# Nanobody variants against a Spirochaetota glutaredoxin

The target is a glutaredoxin from Spirochaetota, possibly a single domain of the protein. Its site is a stretch of helix and loop with exposed aromatic, aliphatic and charged side chains.

Target sequence: MIQIIGTKKCKETAKAIRSCKERNLAFQFVDLGQRTLSDGEWRSLFSAYSAEDLLDEASAYFIKEGYAWRSYDAAEELVAHPQLLKTPVLRCKGKVHLGYDPAVLTAWGAL

Starting nanobody: QVQLVESGGGLVQAGGSLRLSCAASGLIGVYSLVGWFRQAPGKEREFVAAILDDGTTYYADSVKGRFTISRDNSKNTQYLQMNSLKPEDTAVYYCAATNGVYLSASDRSFYWGQGTQVTVSS

Structure prediction before any mutation:
């Protein structure tokens, strides 16, 4: 089962969800607007990507909270403020992929 | 060494306008993000506005529609046009710049000006 981690407002998350529906792929939408990620889910993401790679430096939250002009621990801030996460994040059977990629979804649907 | 120098602050009546400037010296290349913060007495420094090198802008809700940020990369200068000023806009205004919003936090360099006072009388 493919997990799609994101928000309802994220256009790229919506593309991933629509792609799974159109291809009849089994998926679970993990809505960051409804819940936070568990410690185990965060460990899975951080095992695949550095916290800096997962952090959305172009987001309004990142800019308005002044992160670009101060020091911080990226992993600590992501866990505390999941709106900093680049979305979507795709997970399936221990594999993690940052961003919408229909080829990844197709490949993981055959697993 | 990079130095940011603000100018254009002062005393203005409510409803009036001011234009702040922030000039950078010692720059190697173009800053990816420049912005303004303000701090009123007894309050925490707060975000006002920012502009990316591609022209994308961000504003605090309290100033949206009244303030406009712009930049002139040829002069390494950014500007904050402040219209319809209110007494609650009274603060020290600081400009800020970073060389790499796209770099990791450990590779990023960031700089702050020393601030310019803006006072809005009722």
């Amino acid at each position: 089962m493919i997990q799609i981690i994101g928000t309802k407002k994220c256009k790229e998350t919506a593309k991933a969800i629509r792609s799974c529906k159109e291809r009849n792929l089994a998926f679970q939408f993990v809505d960051l607007g409804q819940r936070t990620l568990s410690d185990g889910e965060w460990r899975s993401l951080f095992s695949a990507y550095s916290a800096e790679d997962l952090l959305d430096e172009a987001s309004a939250y990142f800019i308005k909270e002044g992160y670009a002009w101060r020091s911080y621990d990226a992993a600590e801030e992501l866990v505390a403020h999941p709106q900093l996460l680049k979305t979507p994040v795709l997970r399936c059977k221990g594999k993690v992929h940052l961003g919408y990629d229909p080829a990844v979804l197709t490949a993981w649907g055959a697993l | 060494q990079v130095q940011l120098v603000e100018s254009g602050g002062g005393l203005v009546q409510a409803g009036g306008s001011l234009r702040l400037s922030c000039a950078a010296s010692g720059l190697i290349g173009v800053y990816s993000l420049v912005g303004w913060f303000r701090q009123a007495p007894g309050k925490e420094r707060e975000f006002v506005a920012a502009i990316l090198d591609d022209g994308t802008t961000y504003y605090a809700d309290s100033v949206k529609g009244r303030f406009t940020i712009s930049r002139d990369n040829s002069k390494n200068t950014q500007y904050l046009q402040m219209n319809s000023l209110k007494p609650e806009d009274t603060a020290v205004y600081y400009c800020a710049a970073t060389n790499g919003v796209y770099l990791s936090a450990s590779d990023r360099s960031f700089y702050w000006g020393q601030g310019t006072q803006v006072t809005v009388s009722s």

All structures and outcomes here are computed predictions, not measurements. Numbering runs sequentially along each chain, without an antibody scheme. Each variant is built on and compared with the incumbent, the best design so far. Replacements are always in the binder.

Initially, binder Leu33, Phe37, Ala96, Thr98, Phe110 and Trp112 surround target Trp69, while binder Phe47 and Tyr58 lie against target Ile63.

## The hydrophobic face and its CDR3 edge

With Leu33Ile in CDR1 and Tyr58Phe in CDR2, the design ranks far lower. Leu33 had touched target Ile63 and Trp69, and Tyr58 target Ala60 and Ile63. The model cannot place the variant reliably, so the cause is unresolved.

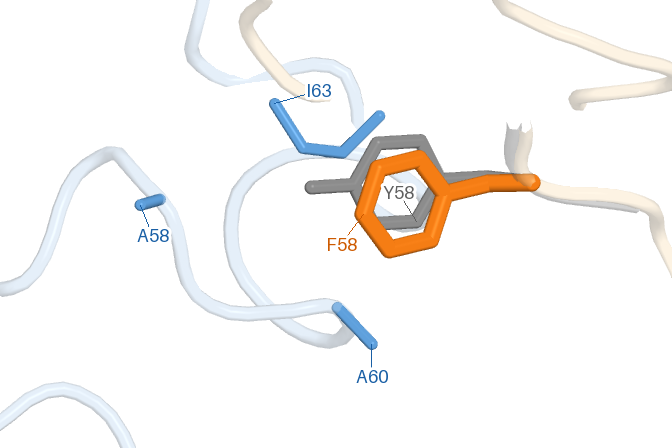
Tyr58Phe overlaid on the earlier pose by target Ala58, Ala60 and Ile63, with the old side chain gray, the new orange and target residues blue. Throughout, dashed lines are the polar contacts of just the one model drawn; the description keeps to bonds found in a majority of the models.

The CDR3 replacements Ala105Tyr, Ser109Thr and Phe110Tyr are computed to be favorable. Position 105 leaves target Tyr72 to lie against Glu52 and hydrogen-bond to Asp53. Tyr110 keeps the packing on target Trp69 and Arg70 and adds a hydrogen bond to Ser71, while position 109 still lacks a lasting contact. Binder Leu103 engages target Glu57 and Phe62, and binder Arg108 loses its bond to target Tyr72. The tyrosine hydroxyls plausibly suit this polar rim, though neither is tested alone. This variant becomes the incumbent.

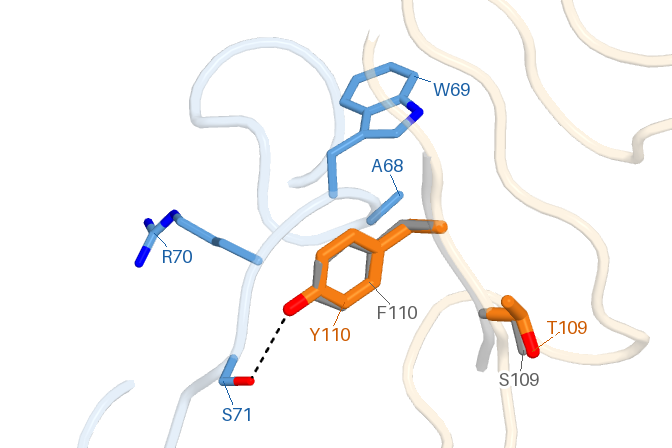
Phe110Tyr and Ser109Thr with target Trp69, Arg70 and Ser71.

The modelled interface deteriorates sharply under Ala97Lys, Tyr102Trp and Ser104Glu in CDR3, and no dependable pose emerges. Ala97 had grazed target Trp69, and Tyr102 had rested on Glu57. Ser104 had nestled against target Leu55 and Phe62, its backbone bonded to Glu57 and Tyr72. Glutamate may be too large and too acidic for that niche.

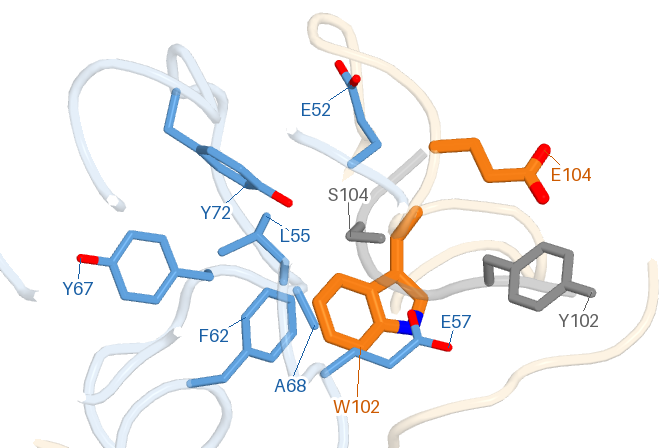
Ser104Glu and Tyr102Trp overlaid on the earlier pose near target Glu52, Leu55, Glu57 and Phe62.

Pairing Asp53Asn with Tyr58Phe, both in CDR2, proves superior by the score. Phe58 gives up a hydrogen bond to the target Ala58 backbone but still covers Ala60 and Ile63. Binder position 53 has no persistent contact before or after. Elsewhere, the binder Ser106 backbone bonds to target Glu52, and binder Leu103 leaves target Ala68. Removing a negative charge might help near an acidic site, but the contacts do not settle it. Both replacements are carried forward in the new incumbent.

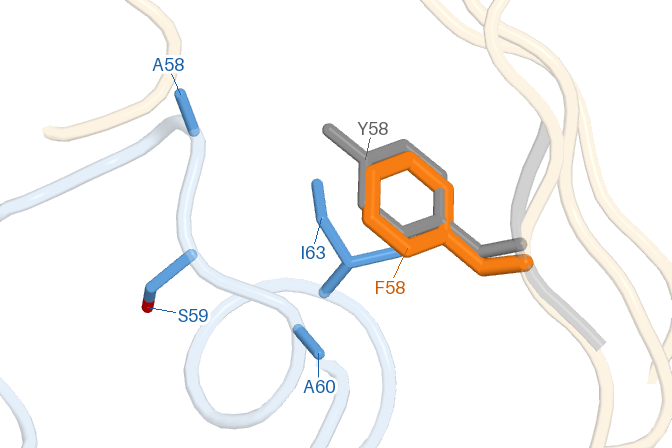
Tyr58Phe beside target Ala58, Ala60 and Ile63.

## Around target Trp69 and the acidic rim

Gly35Phe in CDR1 with Leu103Thr in CDR3 is computed to be strongly unfavorable. Where glycine only skimmed target Trp69, Phe35 presses on it and on Ala68. Thr103 loses leucine's hold on target Glu57 and Phe62. The binder shifts, separating its Leu33 from target Trp69 and its Phe37 from Gly66, so the added ring may crowd an already filled space.

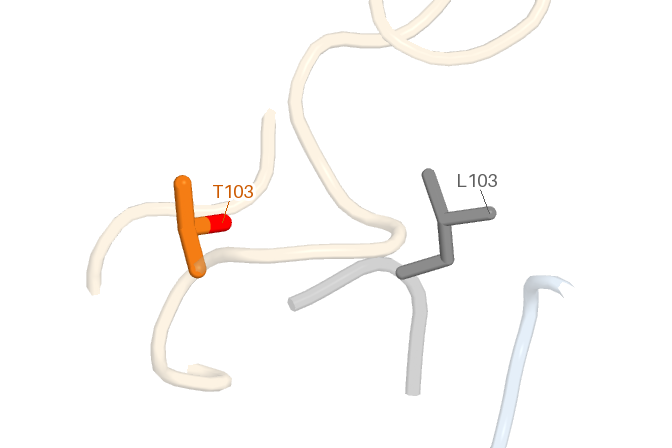
Leu103Thr, with the old binder overlaid on the new pose and no target residue near enough to draw.

Thr98Ser and Tyr105Arg in CDR3 leave the ranking essentially unchanged. Ser98 preserves the hydrogen bond to the target Ala68 backbone and trades the one to Trp69 for packing. Arg105 forms a salt bridge with target Asp53 in place of tyrosine's hydrogen bond and Glu52 contact. These exchanges appear roughly even, and the incumbent stays.

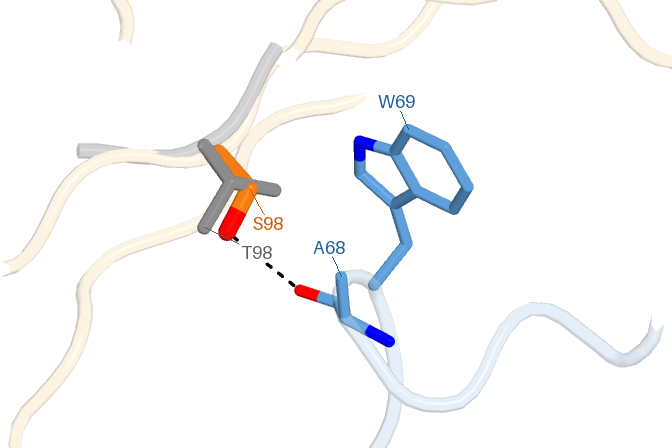
Thr98Ser next to target Ala68 and Trp69.

A variant carrying Thr98Phe, Leu103Arg and Tyr111Val in CDR3 is far inferior by the score. Phe98 touches target Ala68 and Trp69 but has no hydroxyl to bond with them. Arg103 hardly reaches target Glu57 and abandons Phe62, while position 111 remains marginal. Binder Ser104 also loses contacts with target Glu52, Leu55 and Glu57. A new salt bridge from binder Arg108 to target Glu57 apparently cannot compensate.

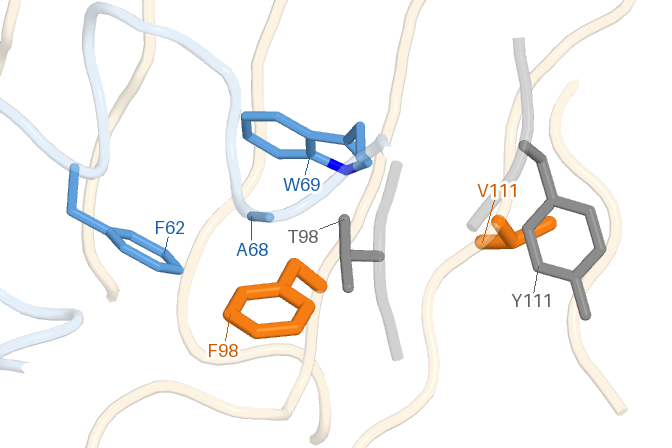
Thr98Phe and Tyr111Val with target Phe62, Ala68 and Trp69.

After Tyr105Trp and Ser106Thr, the design ranks lower. Trp105 lies on target Glu52 and Glu57 without tyrosine's bond to Asp53, and Thr106 loses the backbone bond to Glu52. Binder Leu103 and Ser104 also shed hydrogen bonds, suggesting that extra bulk unseats this part of CDR3.

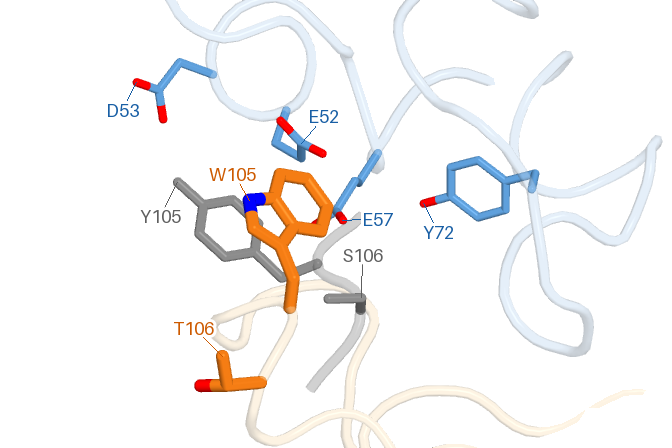
Tyr105Trp and Ser106Thr near target Glu52, Asp53 and Glu57.

## The flanking aromatics and the central pocket

Phe58Trp in CDR2 and Tyr110Lys in CDR3 make the modelled interface deteriorate greatly. Trp58 covers target Ala60 and Ile63 as before. Lys110 stays against target Trp69 and Arg70 but drops the Ser71 hydrogen bond, and binder Thr98, Ser106 and Arg108 lose bonds too. A positive charge beside target Arg70 is a plausible liability, though the larger ring may contribute.

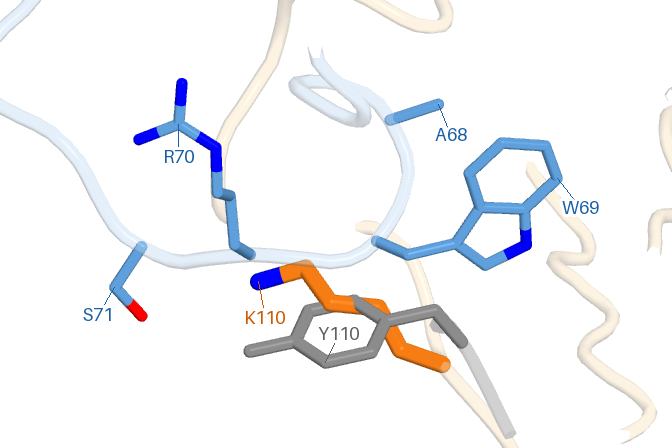
Tyr110Lys beside target Trp69, Arg70 and Ser71.

Phe58Tyr with Tyr105His ranks about level with the incumbent, which is retained. Tyr58 restores the hydrogen bond to the target Ala58 backbone, and His105 reproduces tyrosine's contacts with target Glu52 and Asp53. The hydroxyl at 58 seems to matter little, and histidine appears an adequate polar substitute at 105.

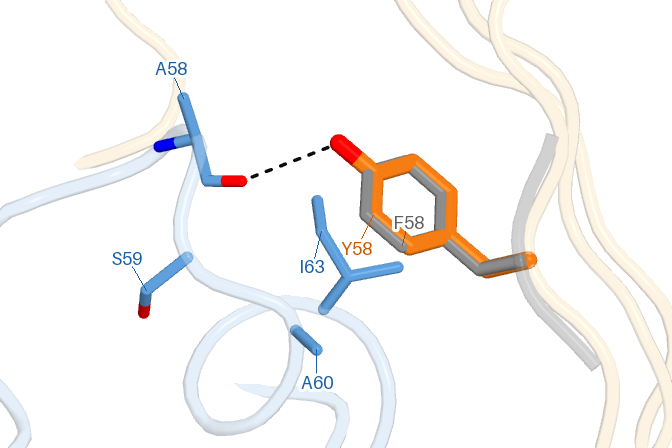
Phe58Tyr alongside target Ala58, Ala60 and Ile63.

The CDR3 pair Ala96Ile and Tyr110Ile is computed to be highly unfavorable, leaving the pose uncertain. Both original residues had packed on target Trp69, with Tyr110 also reaching Arg70 and Ser71. Branched side chains may fit poorly around the flat indole, and isoleucine cannot supply tyrosine's hydrogen bond.

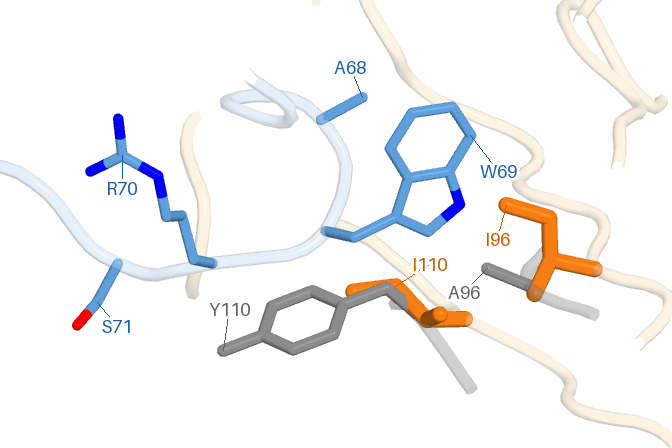
Tyr110Ile and Ala96Ile around target Ala68, Trp69, Arg70 and Ser71.

## CDR1 and the CDR3 loop

Combining Leu33Met in CDR1 with Leu103Gly and Tyr111Thr in CDR3 ranks much lower. Met33 keeps leucine's contacts with target Ile63 and Trp69, and position 111 loses only a glancing touch on Trp69. Gly103 retains the backbone bond to target Glu57 but has no side chain to pack against it or Phe62. That missing packing, with a more flexible loop, is a likely contributor.

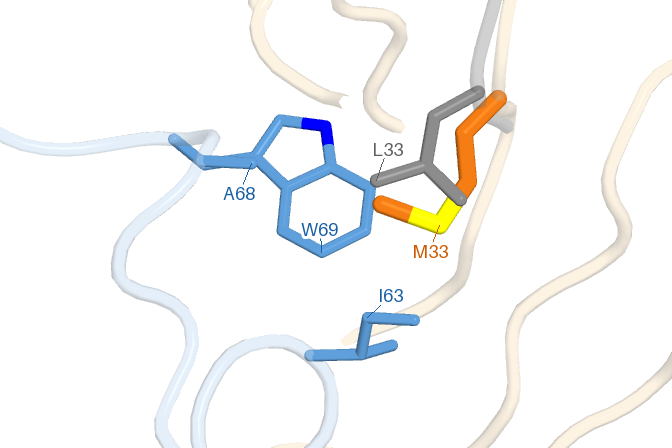
Leu33Met with target Ile63, Ala68 and Trp69.

Leu33Met, Ala97Thr and Tyr105Leu together are markedly inferior by the score. Leu33 had contacted target Ile63 and Trp69, Ala97 had brushed Trp69, and Tyr105 had bonded to Asp53. Leucine offers that carboxylate no donor, but without a trustworthy pose this explanation is tentative.

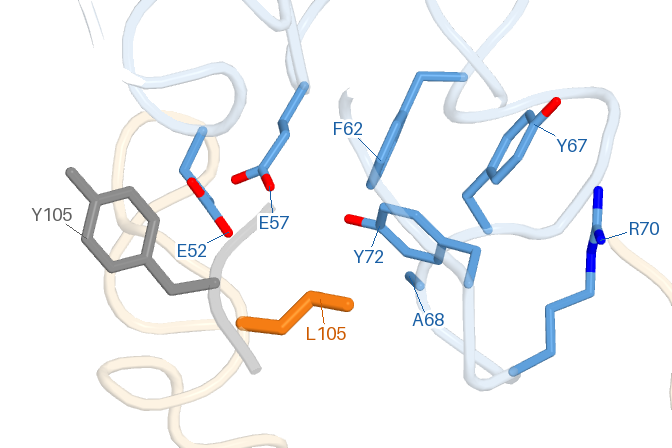
Tyr105Leu near target Glu52, Glu57 and Tyr72.

The modelled interface deteriorates with Leu33Ile, Leu103Tyr and Ser104Ile. Ile33 still meets target Ile63 and Trp69. Tyr103 rests on target Glu57 but loses the backbone bond and the Phe62 contact. Ile104 forfeits serine's whole network, including hydrogen bonds to target Glu52, Glu57 and Tyr72, and binder Tyr105 and Ser106 lose their bonds as well. The damage appears centered on CDR3.

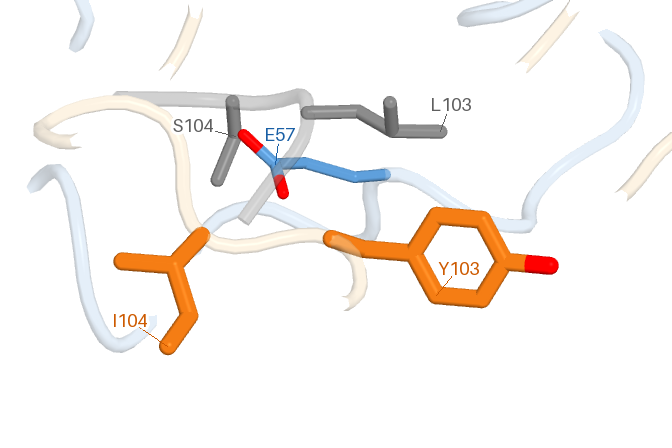
Ser104Ile and Leu103Tyr near target Glu57, with the old binder overlaid on the new pose.

With Leu103Val, Ser104Pro and Tyr105Arg, the design ranks far lower. Arg105 leaves target Asp53, forms salt bridges with Glu52 and Glu57, and bonds to Tyr72, yet positions 103 and 104 disengage. Proline lacks both serine's hydroxyl and its backbone NH. Since arginine was tolerated earlier, the loss probably arises at 103 or 104.

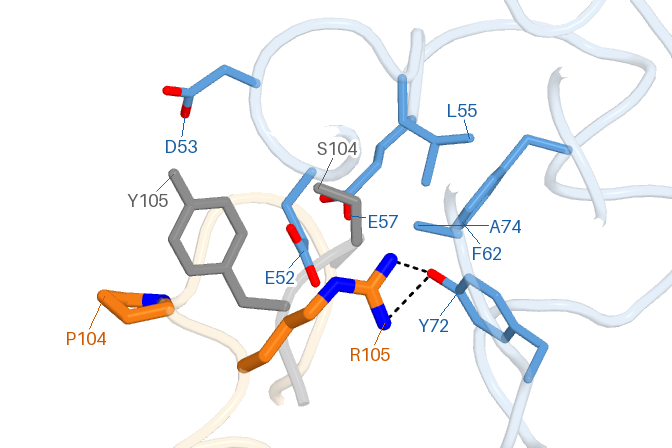
Tyr105Arg and Ser104Pro with target Glu52, Asp53, Glu57 and Tyr72.

Phe58Met, Tyr102Ala and Leu103Ser are computed to be very unfavorable, and the binder finds no convincing placement. Phe58 had covered target Ala60 and Ile63, Tyr102 had lightly touched Glu57, and Leu103 had packed on Glu57 and Phe62. Losing hydrophobic surface on both flanks could account for the result.

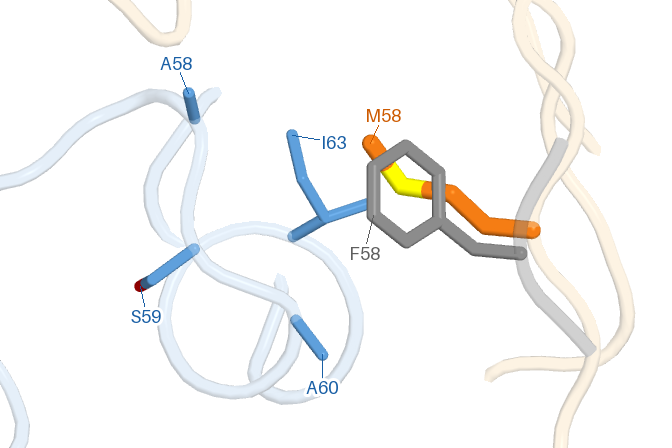
Phe58Met overlaid on the earlier pose beside target Ala58, Ala60 and Ile63.

## The interface as a whole

The best design carries Asp53Asn, Tyr58Phe, Ala105Tyr, Ser109Thr and Phe110Tyr. It ranks far higher than the start, with moderate confidence in its predicted interface.

Final nanobody: QVQLVESGGGLVQAGGSLRLSCAASGLIGVYSLVGWFRQAPGKEREFVAAILNDGTTFYADSVKGRFTISRDNSKNTQYLQMNSLKPEDTAVYYCAATNGVYLSYSDRTYYWGQGTQVTVSS

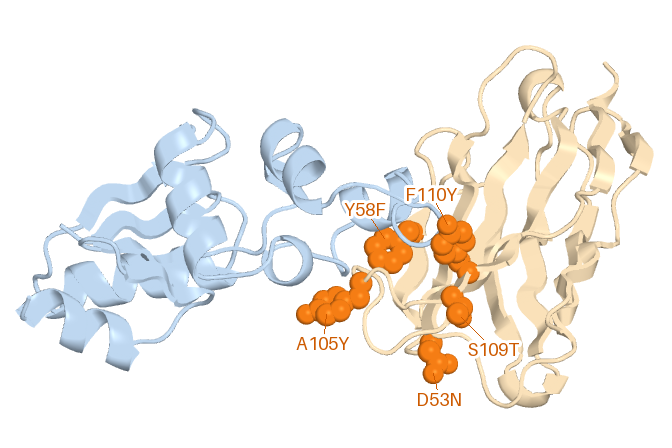
The final complex, with the target pale blue, the binder pale orange and side chains that differ from the start as orange spheres.

The predictions favor enclosing target Trp69 with binder Leu33, Phe37, Tyr110 and Trp112, while keeping binder positions 35 and 96 small. Binder 98 suits a small hydroxyl side chain, threonine or serine, that bonds to the target Ala68 backbone. Target Ile63 is covered by binder Leu33, Phe47 and either phenylalanine or tyrosine at 58.

At the acidic rim, the predictions favor binder Leu103 against target Glu57 and Phe62, a compact, hydrogen-bonding Ser104, and Ser106 beside target Glu52. Binder 105 suits a donor that reaches target Asp53: tyrosine, with histidine or arginine about as good.

Because replacements came in groups, these preferences are inferences. The predictions argue against crowding target Trp69, putting lysine beside target Arg70, or giving up binder Leu103 and Ser104, even when new salt bridges form nearby.